Target, a DUF5348 domain-containing protein from Clostridium: MILGYNDDLKRYGVLDFDLWVKGKEGLNCGQSLEVFINGEWVKDRIERKNDGTWYLVNNNQICGTGDYRDSIEGLKVRFN

Starting antibody Fv: VH: QVQLQQSGPELEKPGASVKISCKASGYTFTNYFINWVKQSHGKSLEWIGLILASGRFTSYNQKFRGKATLTVDKSSSTAYMDLLSLTSEDSAVYFCARPGADENGWKYWGSGTPVTVSS VL: DIELTQSPAIMSASPGEKVTMTCSASSSVRSIHWYQQKSGTSPKRWIYDTSKLASGVPGRFSGSGSGNSYSLTISSVEAEDDATYYCQQLSDYPATFGSGTKVEIK

In silico complex, binder last:
Amino acid sequence: MILGYNDDLKRYGVLDFDLWVKGKEGLNCGQSLEVFINGEWVKDRIERKNDGTWYLVNNNQICGTGDYRDSIEGLKVRFN
Amino acid sequence: QVQLQQSGPELEKPGASVKISCKASGYTFTNYFINWVKQSHGKSLEWIGLILASGRFTSYNQKFRGKATLTVDKSSSTAYMDLLSLTSEDSAVYFCARPGADENGWKYWGSGTPVTVSS
Amino acid sequence: DIELTQSPAIMSASPGEKVTMTCSASSSVRSIHWYQQKSGTSPKRWIYDTSKLASGVPGRFSGSGSGNSYSLTISSVEAEDDATYYCQQLSDYPATFGSGTKVEIK
Repeated sequence: MILGYNDDLKRYGVLDFDLWVKGKEGLNCGQSLEVFINGEWVKDRIERKNDGTWYLVNNNQICGTGDYRDSIEGLKVRFN
Repeated sequence: QVQLQQSGPELEKPGASVKISCKASGYTFTNYFINWVKQSHGKSLEWIGLILASGRFTSYNQKFRGKATLTVDKSSSTAYMDLLSLTSEDSAVYFCARPGADENGWKYWGSGTPVTVSS
Repeated sequence: DIELTQSPAIMSASPGEKVTMTCSASSSVRSIHWYQQKSGTSPKRWIYDTSKLASGVPGRFSGSGSGNSYSLTISSVEAEDDATYYCQQLSDYPATFGSGTKVEIK
């Protein structure tokens, strides 16, 4: 599963490759998740700044595999 | 009826660029990803990348970064792939494909666009 | 990248024979999708989510597997099954395919 920006909802959602995951098409601010970083799953939370920028609270310098937008686009994620 | 209509065969010289089109019909274009695939003659399929047809999200296979550029024109329901700095290794058939509605795998494929790069 | 290894690369079968081909993943995947391709045509989705037959696919086809090991079986081959079959994973980026199993019907 990866993070992708859903332009219709103006939120990050969860993709199962090229399909939006049902119920996760647009995540809420403050959503807890796990992020795959350096071979390990770590706990984090997704947030949005007042300027509209989305970020991870604990790991805000990690870059995803997406070509542009926020640094979190394309990061591997999982939930509970 | 969902259709993906690809542009016709291309014959180019090394160093040229080519732009391949994939025109969608029979569905709401902006709701789906378009994937692009390379198939060299008699060889397996390689994923190049995907684009959400709203044009806002792309992802590339690292092997094709700097080689391929994916774009869309929403007004014509057409996805494009530009191949830059062609070499003989770029000679292949290129396909566009999309998933089914909430169905995994790629249900719909274009007919393919042959690209031949002469030496 | 998740590498998919298909075996065998080429096989021959007579009509009515049972054939089985395999797809082995270098890392665990959630599912495997299979495509049939005949010479000069686009791939067609044949089996998706490991075991679901695409629309119009004959019941003699089946798919199974989990984790790293998957297979496609034709219970009784027919002349129209002469094609190359590719496995695919969509569990991680980049998407990857196996190198194909070419089935030749005698």

The site spans strand residues I2, G4, Y5, N6, L15 and D16 and loop residues M1, D7, F17, D18, L19, E73, G74 and K76. Target residues carry no prefix, while H: and L: mark the antibody's heavy and light chains, each numbered sequentially. Nothing here was made or measured, so all structures and outcomes are predictions.

Problem 1. H:L52K replaces a CDR-H2 leucine that grazes W20. L:Y93F replaces a CDR-L3 tyrosine that packs against I2 and F17 and hydrogen-bonds to the F17 backbone. Is predicted affinity lower than the starting design's?

Solution. No, it is higher, and this becomes the running best. H:K52 forms a salt bridge with D7, which also gains a hydrogen bond from H:S54. L:F93 keeps the packing without the hydroxyl. The new charge pair may outweigh the lost bond.

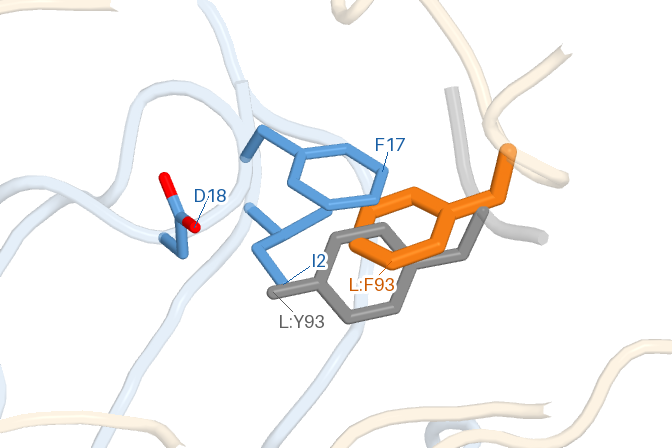
L:Y93F beside I2, F17 and D18, with the old side chain gray, the new orange and target residues blue. Throughout, dashed lines are the polar contacts of just the one model drawn; only those that persist from model to model count as bonds in the text.

Problem 2. L:F93L and L:A95P alter CDR-L3 residues that both contact F17, with L:F93 also reaching I2. Is the variant worth pursuing for binding?

Solution. No, it is predicted to bind worse. Both still meet F17, but leucine misses I2, and H:K52 and H:S54 release D7. New CDR-H1 contacts with D7 and D8 apparently fail to compensate.

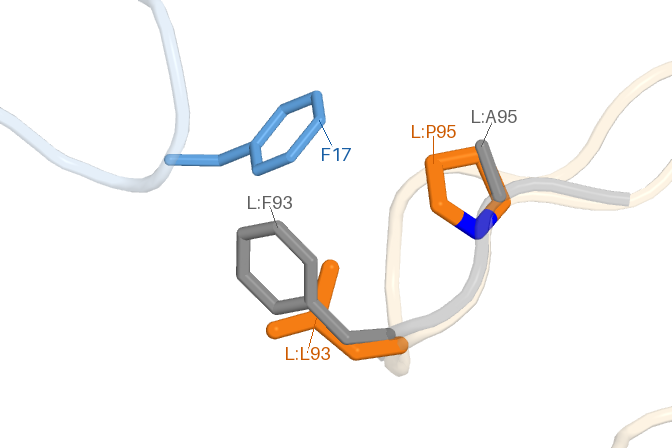
L:F93L and L:A95P beside F17.

Problem 3. H:F57I replaces a CDR-H2 ring lying against I2, E73 and G74, whose backbone bonds to D67. H:P99Y replaces a CDR-H3 proline against D18 and L19. Is stronger binding predicted?

Solution. No, it appears far weaker. No reliable pose emerges, so contacts cannot explain the loss.

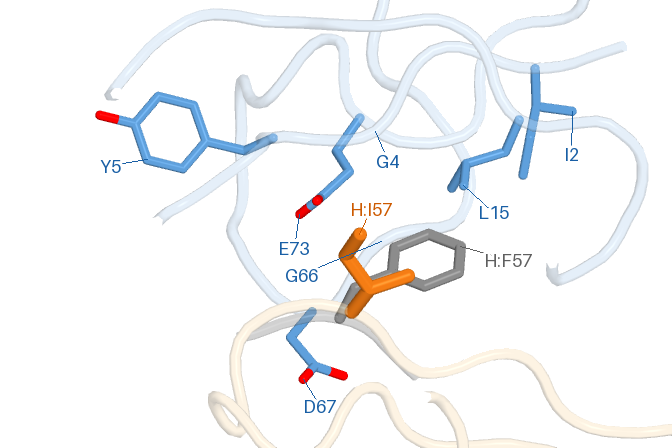
H:F57I, overlaid on the earlier pose, near I2, D67 and E73.

Problem 4. H:S54G removes a hydroxyl bonded to D7, H:F57V shrinks the ring against I2, E73 and G74, and L:F93G removes the ring against I2 and F17. Does predicted affinity fall?

Solution. No, it stays about the same, and the running best stands. H:V57 packs against Y68, E73 and G74, H:G54 grazes E73, and L:G93 makes no lasting contact. H:K52 loses D7, but new CDR-H1 hydrogen bonds to N6, D7 and D8 may offset the losses.

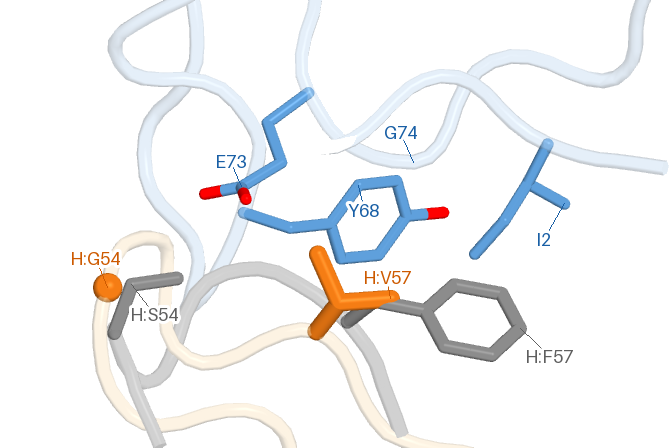
H:F57V and H:S54G near I2, Y68, E73 and G74.

Problem 5. H:N104Y, L:R30Y and L:A95Y replace a CDR-H3 contact with L19, a CDR-L1 salt bridge to D16 and a small contact with F17. Is this worth pursuing?

Solution. No, predicted binding is far worse, with no dependable pose. Lost charge pairing or crowding around F17 could be responsible.

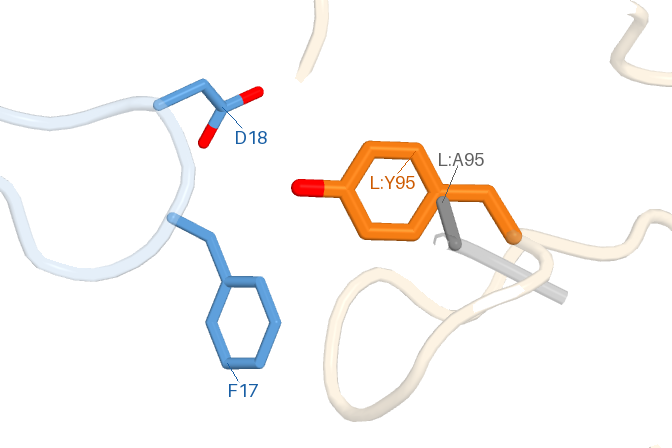
L:A95Y beside F17 and D18.

Problem 6. H:P99S changes the proline against D18 and L19, H:W106F removes a CDR-H3 hydrogen bond donor to D18, and L:F93P replaces the ring against I2 and F17. Is the variant predicted to bind more strongly?

Solution. No, far more weakly, and the pose shifts. H:S99 bonds to D18, but H:F106 loses contact, H:N35 also releases D18, and L:P93 meets only F17. Disrupting the donors around D18 is a plausible cause.

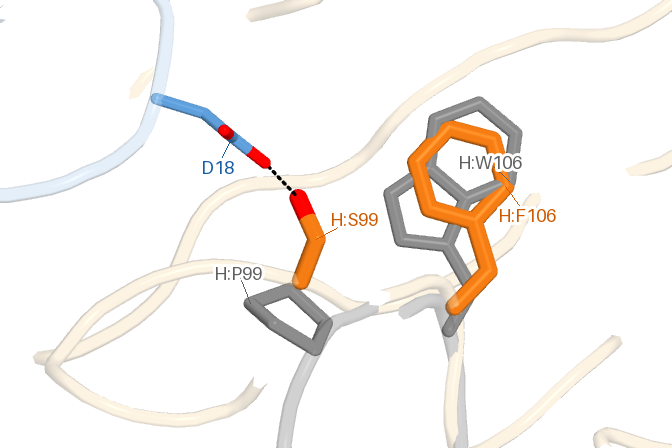
H:P99S and H:W106F around D18.

Problem 7. In CDR-H3, H:A101E replaces an alanine with no stable contact, and H:N104R replaces the asparagine against L19. Is less affinity retained in the prediction?

Solution. No, it holds more, and both edits join the running best. H:R104 forms a salt bridge with D16, H:E101 only brushes L19, and H:K52 gains a salt bridge with E73. Pairing with these acidic residues probably helps.

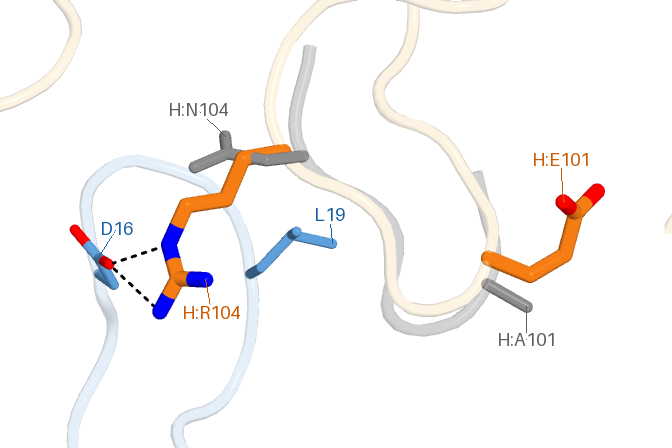
H:N104R and H:A101E near D16 and L19.

Problem 8. H:P99R replaces the proline against D18 and L19, while L:L90F and L:F93S change CDR-L3 residues touching F17. Is the combination worth pursuing?

Solution. No, it is predicted to bind far worse. Without a trustworthy pose, no single edit can be blamed.

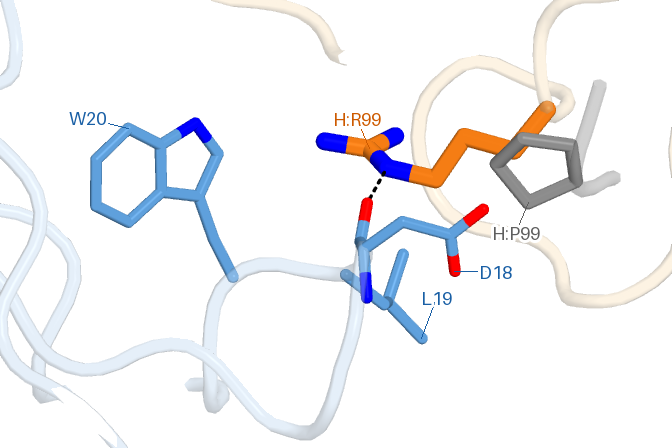
H:P99R near D18, L19 and W20.

Problem 9. H:L50G removes a CDR-H2 side chain against F17, and H:W106Y swaps the donor to D18. Is tighter binding predicted?

Solution. No, it appears weaker. The pose moves, H:G50 and framework residue H:W47 lose F17, and H:Y106 hardly reaches D18. The hydrophobic pocket probably loses a wall, and tyrosine's hydroxyl does not reproduce tryptophan's bond.

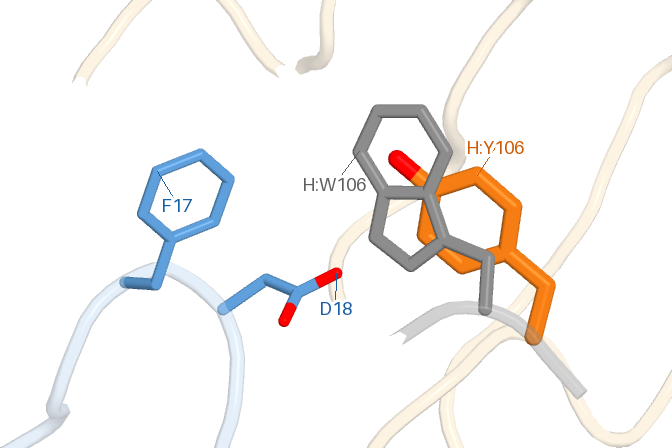
H:W106Y beside F17 and D18.

Problem 10. L:L90F and L:A95T enlarge side chains that both rest against F17. Does the variant retain less predicted affinity?

Solution. Yes, far less. L:F90 contacts F17 and D18, but the pose shifts, and L:T95, H:W47 and H:L50 all lose F17. Extra bulk may push F17 from its pocket, which could also explain trial 8.

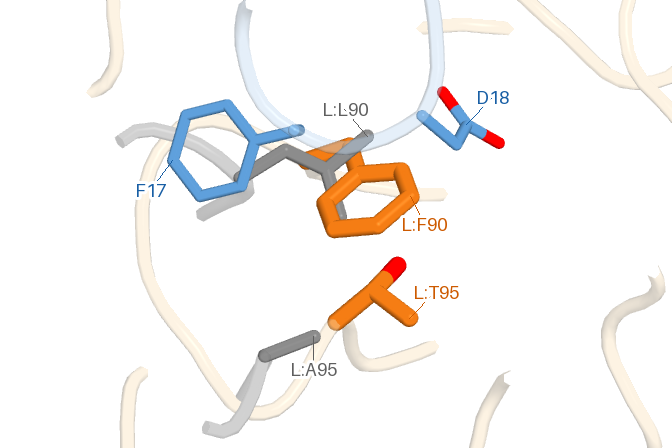
L:L90F and L:A95T beside F17 and D18.

Problem 11. H:N31G in CDR-H1 and H:G55N in CDR-H2 change residues that skim D8 and D7, respectively. H:P99R replaces the proline against D18 and L19. Is this worth pursuing?

Solution. Yes, it is predicted to bind better and becomes the running best. H:R99 keeps the packing and bonds to the D18 backbone, H:N55 bonds to E73, and H:G31 makes no lasting contact. H:R104 now also lies against L19, though H:F57 leaves I2. The added hydrogen bonds may explain the gain, and trial 8's loss more likely involves its light-chain edits.

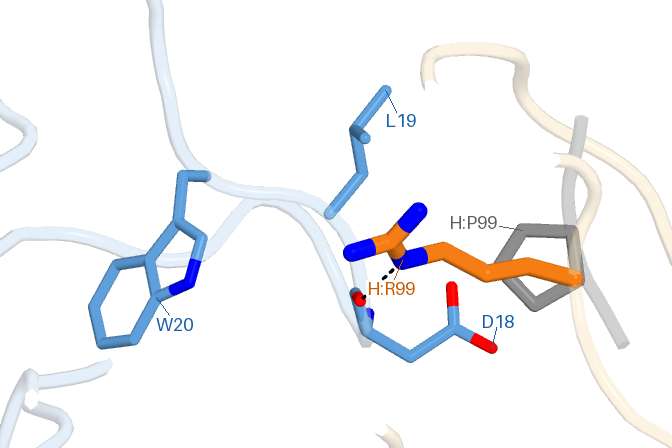
H:P99R near D18, L19 and W20.

Problem 12. H:L50E puts a charge where leucine meets F17, H:N55H replaces a donor to E73, and H:R104K replaces the arginine contacting D16 and L19. Is stronger binding expected?

Solution. No, it appears far weaker, and the pose is unresolved. Burying glutamate beside F17 is one likely cost.

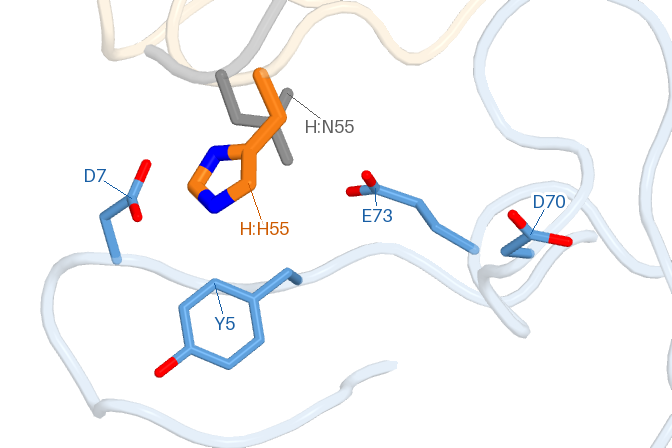
H:N55H near Y5, D7, D70 and E73.

Problem 13. H:S54G removes the hydroxyl bonded to D7, and H:F57D replaces the ring against E73 and G74. Is predicted affinity reduced?

Solution. Yes, and the running best stays. H:G54 only grazes D7, while H:D57 sits against the like-charged E73. H:K52 loses E73, and H:N55 switches from E73 to D7. Repulsion is the likelier cause, since trial 4 tolerates H:S54G alongside a neutral H:V57.

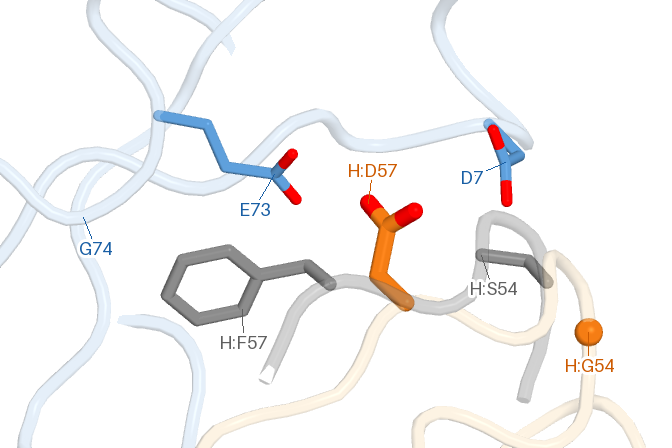
H:F57D and H:S54G near D7, E73 and G74.

Problem 14. H:F33N replaces a CDR-H1 ring against L15 and D18, and L:R30E reverses the charge paired with D16. Is the variant worth pursuing?

Solution. No, predicted binding is far worse. H:N33 scarcely reaches D18, L:E30 sits near the negative D16, and H:W106 loses its D18 bond. Lost packing and repulsion may both contribute.

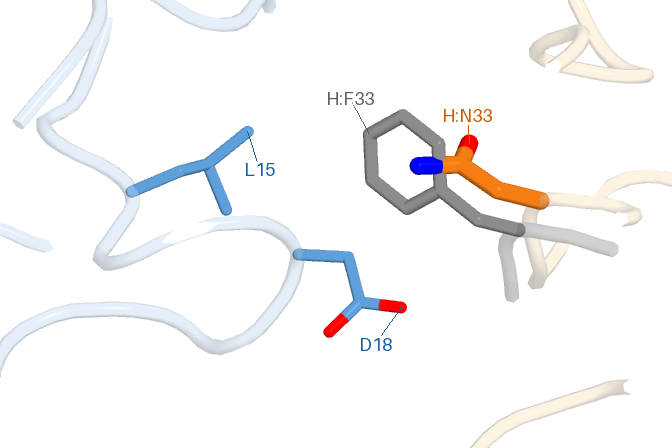
H:F33N beside L15 and D18.

Problem 15. H:K52I replaces the lysine engaging E73 and the Y5 backbone, and H:N55K replaces the asparagine bonded to E73. Is the variant predicted to bind more strongly?

Solution. No, it appears weaker. H:I52 makes no stable contact and H:K55 merely brushes D67, although H:F57 regains I2. Positive charge seems useful only where it reaches a partner.

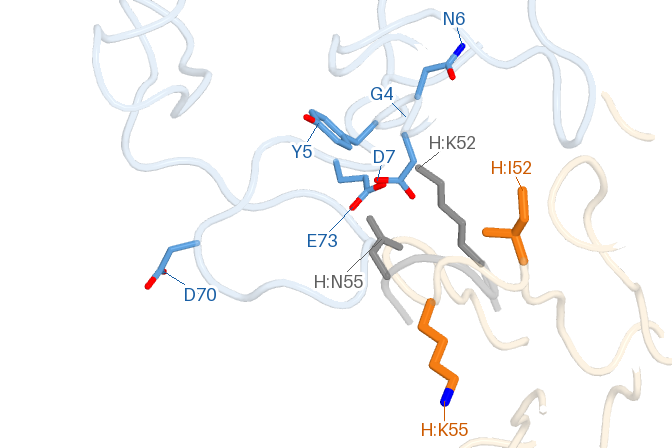
H:N55K and H:K52I near Y5, D7 and E73.

The best design comes from trial 11 and carries H:N31G, H:L52K, H:G55N, H:P99R, H:A101E, H:N104R and L:Y93F. It is predicted to bind far better than the start, with a confidently modelled interface.

Final sequence: VH: QVQLQQSGPELEKPGASVKISCKASGYTFTGYFINWVKQSHGKSLEWIGLIKASNRFTSYNQKFRGKATLTVDKSSSTAYMDLLSLTSEDSAVYFCARRGEDERGWKYWGSGTPVTVSS VL: DIELTQSPAIMSASPGEKVTMTCSASSSVRSIHWYQQKSGTSPKRWIYDTSKLASGVPGRFSGSGSGNSYSLTISSVEAEDDATYYCQQLSDFPATFGSGTKVEIK

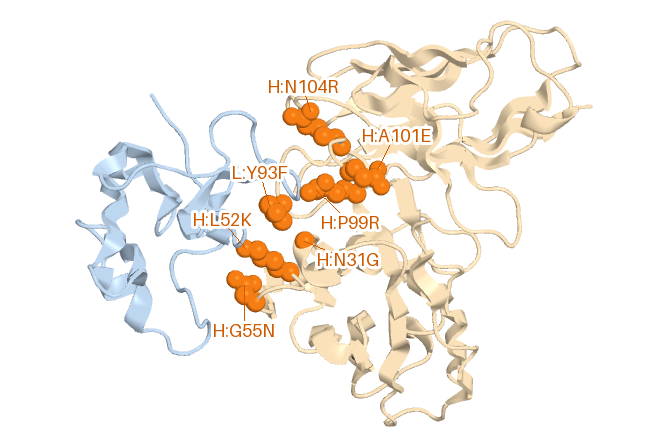
The final complex, with the target pale blue, the binder pale orange and changed side chains as orange spheres.

The predictions favor a snug hydrophobic pocket for F17, built from H:W47, H:L50, L:L90 and a small L:A95, with H:F33 covering L15. L:F93 adds packing but seems less essential. Around this core, they favor donors and positive charges that reach the target's acidic residues: H:N35 and H:W106 for the D18 side chain, H:R99 for its backbone, L:R30 and H:R104 for D16, and H:K52 and H:N55 for E73. They disfavor crowding, emptying or charging the F17 pocket, removing the D18 donors, and placing acids next to D16 or E73. Because every trial combines edits, these preferences for individual positions remain inferences.